Mutational analysis of a minibinder against a GyrI-like protein

The target is a GyrI-like small molecule binding domain-containing protein from Pseudomonadota.

Target sequence: MKKHWLPFLLAFVLPLILTYWWWGGFNKASFEIAQRGPYHYAYMTQKGDYSKLPDKQQEVLGRLRQQGVAVGTPITLLLNDARTTPKRDWVAQTGYLVDAHARVSEPLAIGDVPARLALVVKVKAQLLLAPGKAYSALMDYLDEHHMQFRQPTVELYQNGVLTVEMNL

Starting minibinder sequence: QIEEIKEKIYFTSLKIHMHMFKLDYGKPAREDDDEDEDIKDMIMIFIHLIELFFLYFQLHLAQ

The predicted pose of the binder on its target:
């Protein structure tokens, strides 16, 4: 009985596990306290439902290319705690790092994050998995050290590594 | 063409993440029962996962 079902189970489950592993599902988050920034970025603001953030970031990318502005690392700032804030009150800025002297036209805006001490969480994983892993690890760290969650969080994604920064 | 496919993979992955984020963290912030909205987010995740697998297949063929 076990022999007849084991090959079928492995043939179905193994590809799923290998895909998860390939996407970095078993990778662990790393932590450090470090000076981060400054960041100079071009962005648009998304109010309400975050499911539209990718479309907003894609719009920023298209507008930057149209304006001839060199596009750097994607960056998103979450300006609220989604766990405790009503969805209608959610606010985020999303866009791309740009050169310090870059100029943009409306509806794009320029934002700056000063150099500051931050708790830095890094995860090497596919973008669909990495944020869940990063925020789960961040919350565990805050609980262990009796620290409060602080807004905004800064998300940067580069070379398959998600970096989440929380100001200290 | 390869860079265009990679860009599509990035944004499709981000869409999946944002629907998952909404499911994980949006629930306590809702005033009404949003079971229909949760189902819509799960459907969108499924649709975008299928799209993502096709994009990876396209990337493989382009290389």
């Amino acid at each position: 009985m076990k022999k007849h079902w084991l090959p079928f189970l492995l043939a179905f489950v193994l590809p799923l596990i290998l895909t998860y592993w390939w996407w970095g599902g078993f990778n662990k988050a790393s932590f450090e306290i470090a000076q981060r920034g400054p960041y100079h970025y071009a962005y648009m603001t998304q109010k309400g439902d975050y499911s539209k953030l990718p479309d907003k970031q894609q719009e920023v990318l298209g507008r930057l290319r149209q304006q001839g502005v060199a596009v750097g690392t994607p960056i998103t700032l979450l300006l609220n705690d989604a766990r405790t804030t009503p969805k209608r009150d959610w606010v985020a800025q999303t866009g791309y790092l740009v050169d310090a002297h870059a100029r943009v036209s409306e509806p794009l805006a320029i934002g700056d994050v000063p150099a500051r001490l931050a708790l830095v969480v890094k995860v090497k994983a596919q973008l669909l998995l990495a944020p869940g892993k990063a925020y789960s690890a961040l919350m565990d760290y805050l609980d262990e050290h009796h620290m409060q969650f602080r807004q905004p969080t800064v998300e940067l994604y580069q070379n398959g590594v998600l970096t989440v920064e929380m100001n200290l | 063409q390869i860079e265009e496919i990679k860009e599509k993979i990035y944004f499709t992955s981000l869409k999946i993440h944002m629907h998952m984020f909404k499911l994980d963290y949006g629930k306590p912030a809702r005033e009404d029962d949003d079971e229909d909205e949760d189902i819509k987010d799960m459907i969108m995740i499924f649709i975008h996962l299928i799209e993502l697998f096709f994009l990876y297949f396209q990337l493989h063929l382009a290389q």

All structures and effects on binding described here come from computation rather than measurement.

The starting design serves as the template until a mutant improves on it and takes its place. The first mutation is Phe11 to His, in the binder's first helix, where the phenyl ring lies against target Gln57, Gln58 and Leu61. Predicted binding is weaker, and the template keeps Phe11. The histidine touches target Pro54 and Gln58 and hydrogen bonds to the latter, but it no longer reaches Gln57 or Leu61. The new hydrogen bond apparently does not make up for the packing of a larger, nonpolar ring.

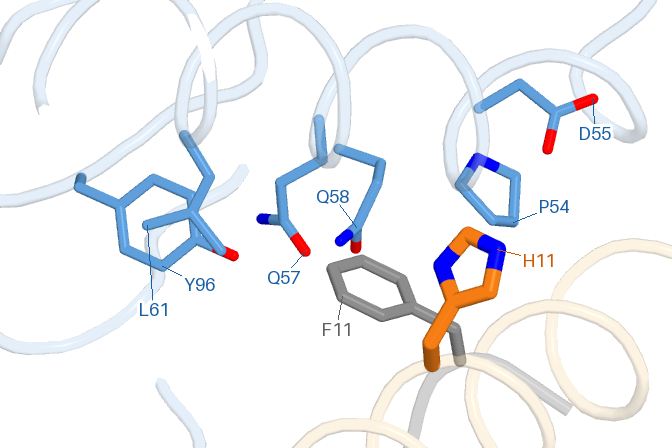
Binder Phe11 to His near target Pro54, Gln57, Gln58 and Leu61, with the old side chain in gray, the new one in orange and target residues in blue. Throughout, dashed lines are the polar contacts of just the one model drawn; the description keeps to bonds found in a majority of the models.

Glu31 to Asp shortens an acidic side chain in the binder's loop that has no stable contact with the target. Predicted binding is essentially unchanged, and the mutation is not adopted. The aspartate also stays clear of the target, so the mutant probably presents much the same surface and charge.

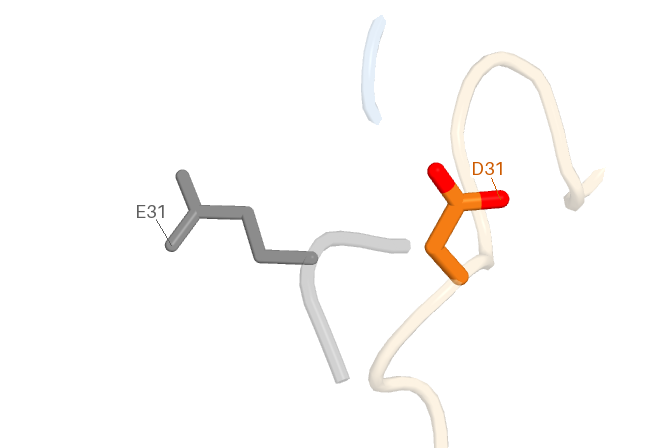
Binder Glu31 to Asp, with the template superimposed on the mutant's pose and no target residue near enough to show.

A double mutant combines Glu7 to Val with Phe11 to His. In the template, Glu7 rests on target Leu61 and forms a salt bridge with target Arg65, one helical turn from where Phe11 meets Gln57, Gln58 and Leu61. This mutant is expected to be a weaker binder and is set aside. Val7 only grazes Leu61 and Arg65, while His11 touches Gln58 and hydrogen bonds to target Tyr96. Losing the salt bridge may contribute, but His11 alone already weakens predicted binding, so the valine's share is unclear.

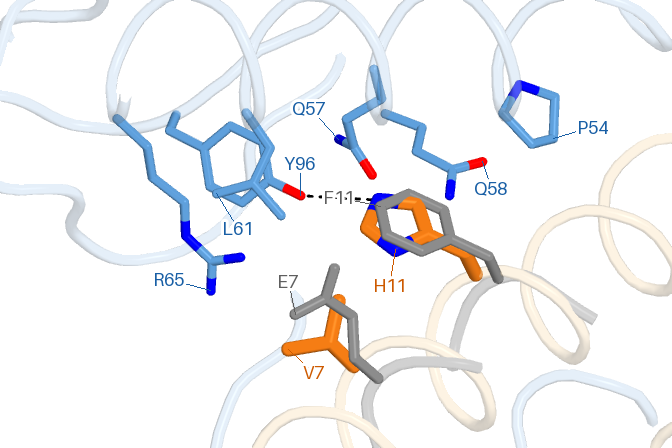
Binder Glu7 to Val and Phe11 to His, shown with target Gln57, Gln58, Leu61, Arg65 and Tyr96.

Phe11 to Lys puts a flexible, positively charged side chain in place of the ring that covers target Gln57, Gln58 and Leu61. The result is much weaker predicted binding, and the template stands. The mutant cannot be placed on the target with confidence, so its contacts are unknown. A plausible explanation is that lysine lacks a broad nonpolar face and carries a charge that is costly to bury beside Leu61.

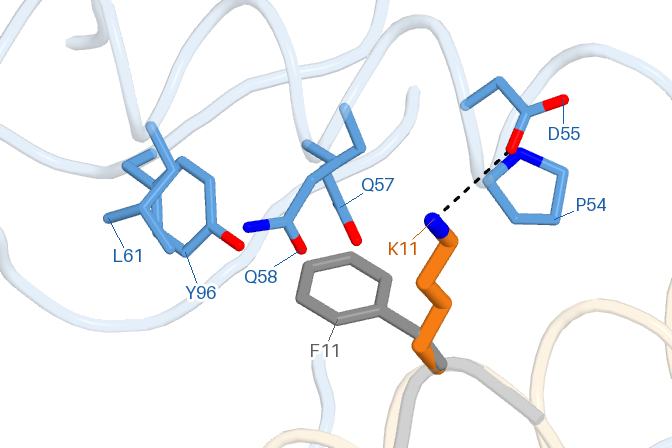
Binder Phe11 to Lys, shown with target Asp55, Gln57, Gln58 and Leu61.

Phe11 to Ser is next paired with His17 to Trp. The first mutation removes the ring from target Gln57, Gln58 and Leu61, and the second enlarges a residue farther along the same helix that sits against target Pro131. Predicted binding is far weaker, and neither mutation is kept. No reliable bound arrangement emerges. Serine probably leaves the Phe11 site unfilled, and tryptophan may crowd the surface around Pro131, but this mutant does not separate the two effects.

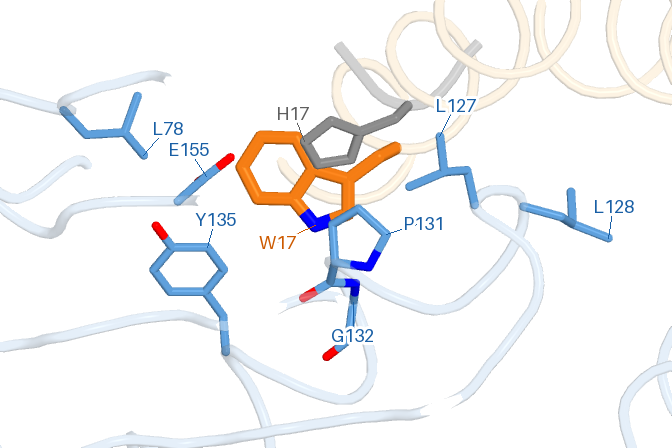
Binder His17 to Trp, shown with target Leu128, Pro131, Gly132, Tyr135 and Glu155.

In the binder's second helix, Leu52 to Met alters a side chain that leans on target Trp23. The mutant is expected to bind about as well as the template, which retains Leu52. Met52 only brushes target Leu128, and the neighboring binder Phe53 also loses contact with Trp23. Meanwhile, binder Phe21 and Lys22 pick up contacts with target Tyr135 and Trp90, respectively. Either these changes offset one another or the lost packing on Trp23 contributes little.

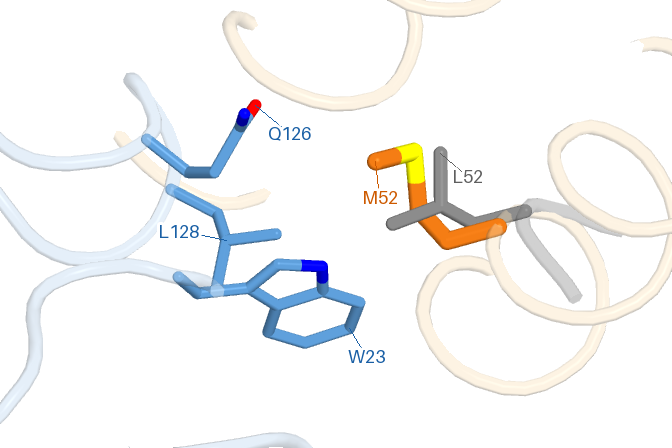
Binder Leu52 to Met, shown with target Trp23, Gln126 and Leu128.

Phe53 to Met replaces the adjacent aromatic residue, which also touches target Trp23. There is no appreciable change in predicted binding, and Phe53 stays. The methionine makes no lasting contact with the target, although binder Ser13, His19 and Phe21 gain some packing. Together with the Leu52 mutant, this suggests that this part of the second helix plays a secondary role.

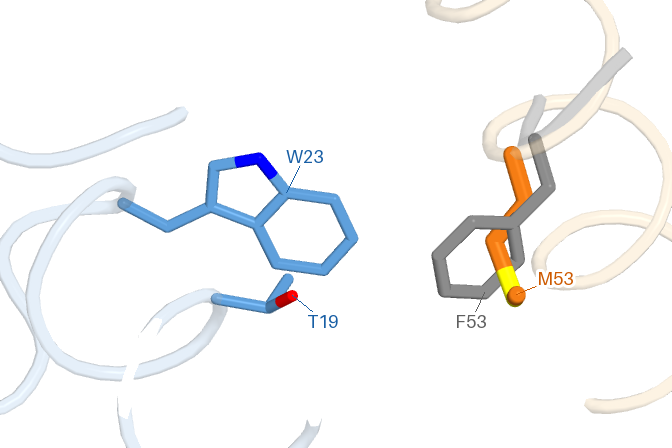
Binder Phe53 to Met, shown with target Thr19 and Trp23.

Lys22 to Glu and Pro28 to Asp together make the far end of the binder's first helix more acidic. Lys22 forms a salt bridge with target Asp49 but also lies against the positively charged target Lys87, and Pro28 makes only glancing contact with target Arg83. Predicted binding is stronger, and this double mutant becomes the template. Glu22 forms a salt bridge with Lys87 and hydrogen bonds to the backbone of target Tyr50 and Ser51, whereas Asp28 has no persistent partner on the target. The exchange has costs, since Glu22 sits near the like charge of Asp49 and binder Glu37 loses its own salt bridge with Lys87. The backbone hydrogen bonds may tip the balance, but neither mutation is tested alone, so the gain belongs to the pair.

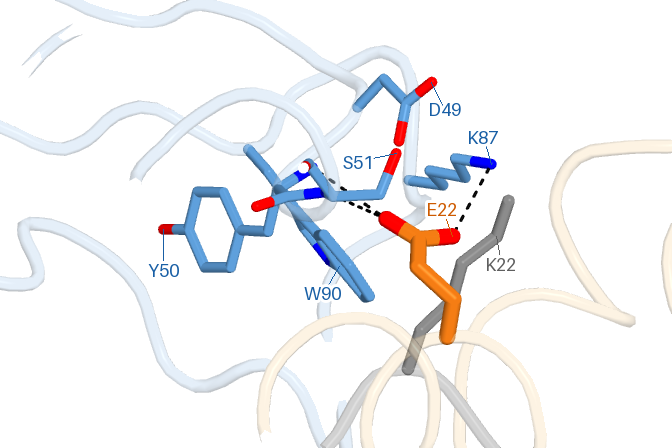
Binder Lys22 to Glu, shown with target Asp49, Tyr50, Ser51, Lys87 and Trp90.

Tyr10 to Val places a short, branched side chain in the first helix, where the tyrosine hydrogen bonds to target Gln57 and nestles among Gln57, Pro74, Leu127 and Tyr157. This mutant is expected to be a much weaker binder, so Tyr10 is retained. Valine reaches only Tyr157, and the binder shifts on the target, with Phe11 losing Gln57 and Leu61 and Glu7 losing Leu61. The tyrosine therefore appears both to fill its own site and to hold neighboring binder residues in position.

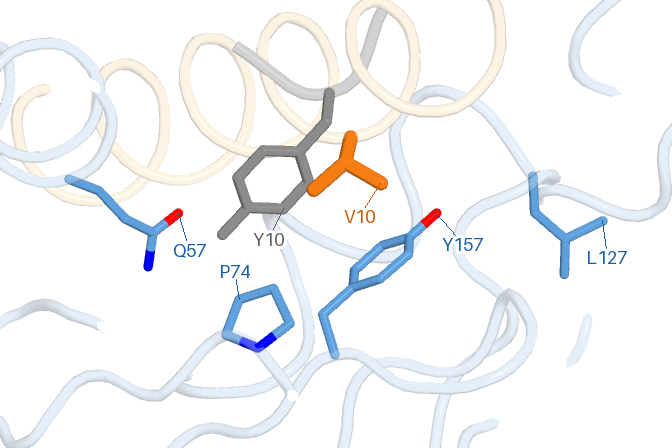
Binder Tyr10 to Val, shown with target Gln57, Pro74, Leu127 and Tyr157.

Lys6 to Glu reverses a charge near the binder's N terminus, at a position with no stable target contact. The mutation strengthens predicted binding and joins Glu22 and Asp28 in the template. Glu6 does not engage the target either, so the contacts do not explain the gain. Acidic residues often stabilize the N-terminal end of a helix, and longer-range electrostatics could also contribute, but both explanations are conjecture.

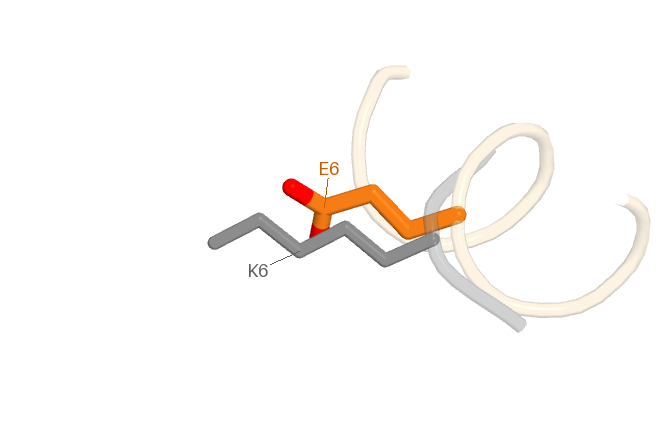
Binder Lys6 to Glu, with no target residue near enough to show.

His17 to Leu exchanges a polar ring for an aliphatic side chain at a binder position that now touches target Leu128 and Pro131. Predicted binding becomes far weaker, and the template keeps His17. The modelled placement is too uncertain to assign new contacts. Although the histidine's packing partners are nonpolar, its flat shape or polar nitrogens may matter, since it hydrogen bonds to target Glu155 in some other mutants. The earlier mutant containing Trp17 is compatible with this reading, though it also lacks Phe11.

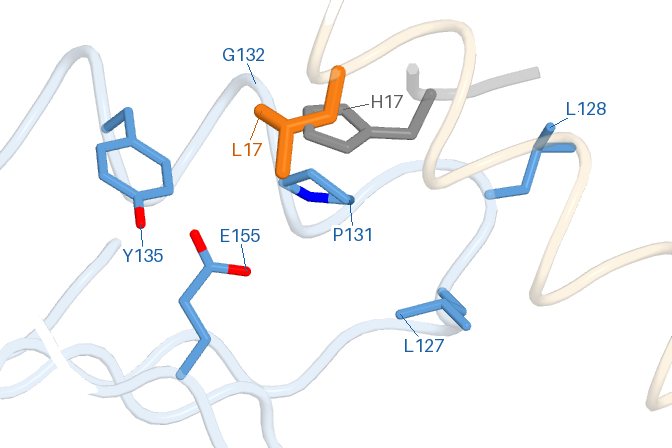
Binder His17 to Leu, shown with target Leu128, Pro131, Tyr135 and Glu155.

His60 to Phe changes a residue near the end of the second helix that makes no consistent contact with the target. The mutant is expected to be a stronger binder and becomes the template. Phe60 likewise stays off the target, and the only contact change is the loss of the hydrogen bond from binder Glu22 to the backbone of target Ser51. That does not account for the improvement, which might instead arise from packing or helix stability within the binder.

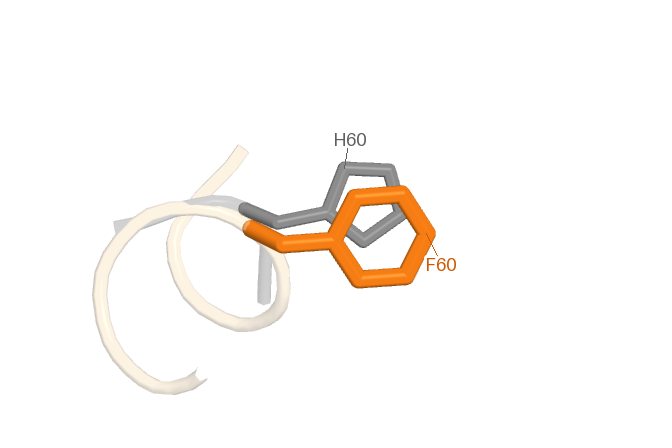
Binder His60 to Phe, with no target residue within drawing distance.

Tyr10 to Met substitutes a long, flexible side chain for the ring that contacts target Gln57, Pro74, Leu127 and Tyr157. Much weaker binding is predicted, and the mutation is dropped. Methionine keeps only the Leu127 contact and does not replace the hydrogen bond to Gln57. Binder Ser13 also loses its hydrogen bond to target Gln126, and the second helix loses some packing on target Thr19 and Trp23. As with valine, hydrophobicity alone seems insufficient, although these mutants do not distinguish the value of the tyrosine's ring from that of its hydroxyl.

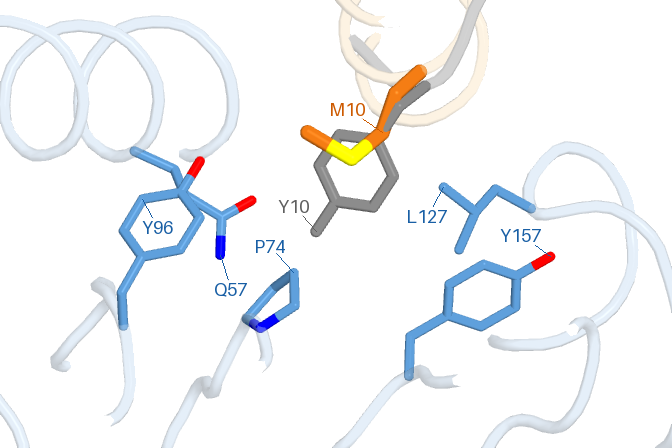
Binder Tyr10 to Met, shown with target Gln57, Pro74, Tyr96, Leu127 and Tyr157.

Tyr25 to Glu introduces an acid late in the first helix, where the template's tyrosine lies against target Ala82, Arg83 and Trp90. Predicted binding stays about level, and Tyr25 remains. Glu25 touches only Trp90, and binder Glu22 loses its packing against target Lys87. The aromatic contacts at this end of the helix thus seem less important than those at positions 10 and 11.

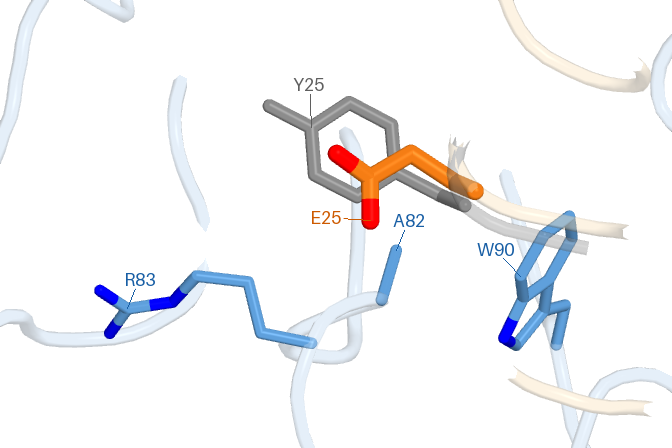
Binder Tyr25 to Glu, shown with target Ala82, Arg83 and Trp90.

Glu7 to Lys reverses the charge of the binder residue that touches target Leu61 and pairs with target Arg65. This mutant is expected to be a weaker binder and is not carried forward. The packing and the salt bridge are both lost, and Lys7 brings a positive charge close to Arg65. Replacing attraction with repulsion is the likely cause, with the lost Leu61 contact possibly adding to it.

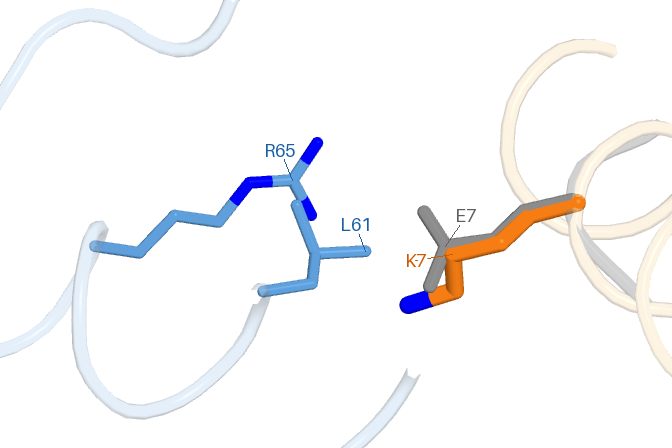
Binder Glu7 to Lys, shown with target Leu61 and Arg65.

Ala29 to Leu enlarges a residue at the end of the first helix that scarcely reaches target Lys87. Predicted binding is much the same, and the template keeps Ala29. The leucine settles against target Thr84, Thr85 and Pro86. This patch lies at the rim of the interface and is partly polar, which may be why covering it brings no clear benefit.

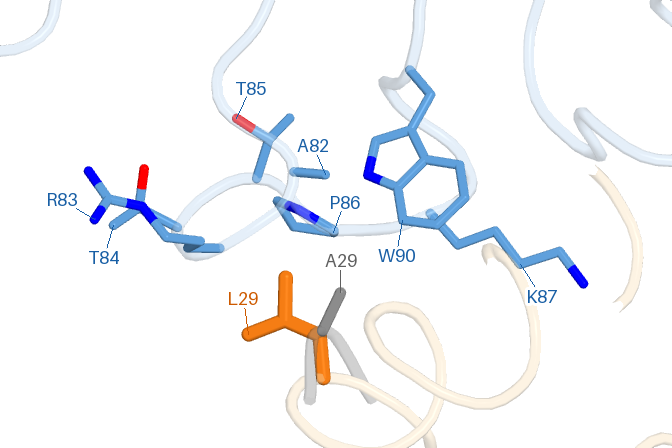
Binder Ala29 to Leu, shown with target Thr84, Thr85, Pro86 and Lys87.

The best design overall carries Lys6 to Glu, Lys22 to Glu, Pro28 to Asp and His60 to Phe. It is expected to be a much stronger binder than the starting design, and its interface is modelled with confidence.

Final minibinder sequence: QIEEIEEKIYFTSLKIHMHMFELDYGKDAREDDDEDEDIKDMIMIFIHLIELFFLYFQLFLAQ

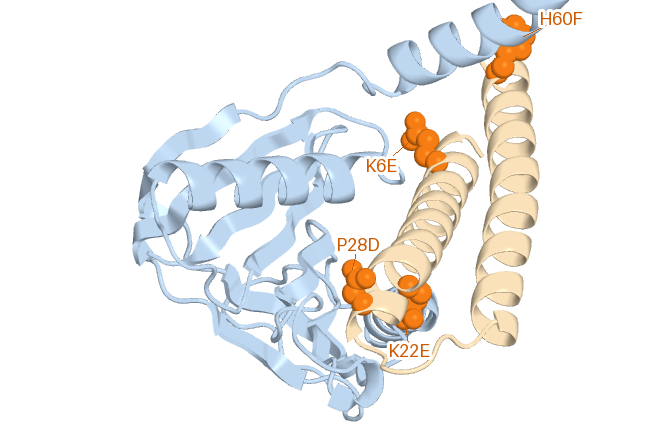
The whole final complex, with the target in pale blue, the binder in pale orange and the side chains that differ from the start as orange spheres.

Against this target, the predictions favor an interface carried mainly by the binder's first helix, with rings at three positions. These are tyrosine at 10, hydrogen bonded to target Gln57 and packed among Pro74, Leu127 and Tyr157; phenylalanine at 11, over target Gln57, Gln58 and Leu61; and histidine at 17, against target Leu128 and Pro131. Binder Leu14, Ile16, Met18 and Phe21 extend the nonpolar face, Lys15 pairs with target Asp55, and Ser13 and Tyr56 hydrogen bond to target Gln126, although no mutant tests these residues.

Around this core, the predictions favor glutamate at binder position 7, opposite target Arg65, and the combination of Glu22 and Asp28, in which Glu22 meets target Lys87 and the Tyr50 backbone. Binder Glu6 and Phe60 are also favored, without steady contact with the target. Positions 25, 29, 31, 52 and 53 tolerate the substitutions tried but gain nothing clear from them. The changes to avoid, on these predictions, are aliphatic replacements for Tyr10 or His17, polar or charged replacements for Phe11, and a positive charge facing target Arg65.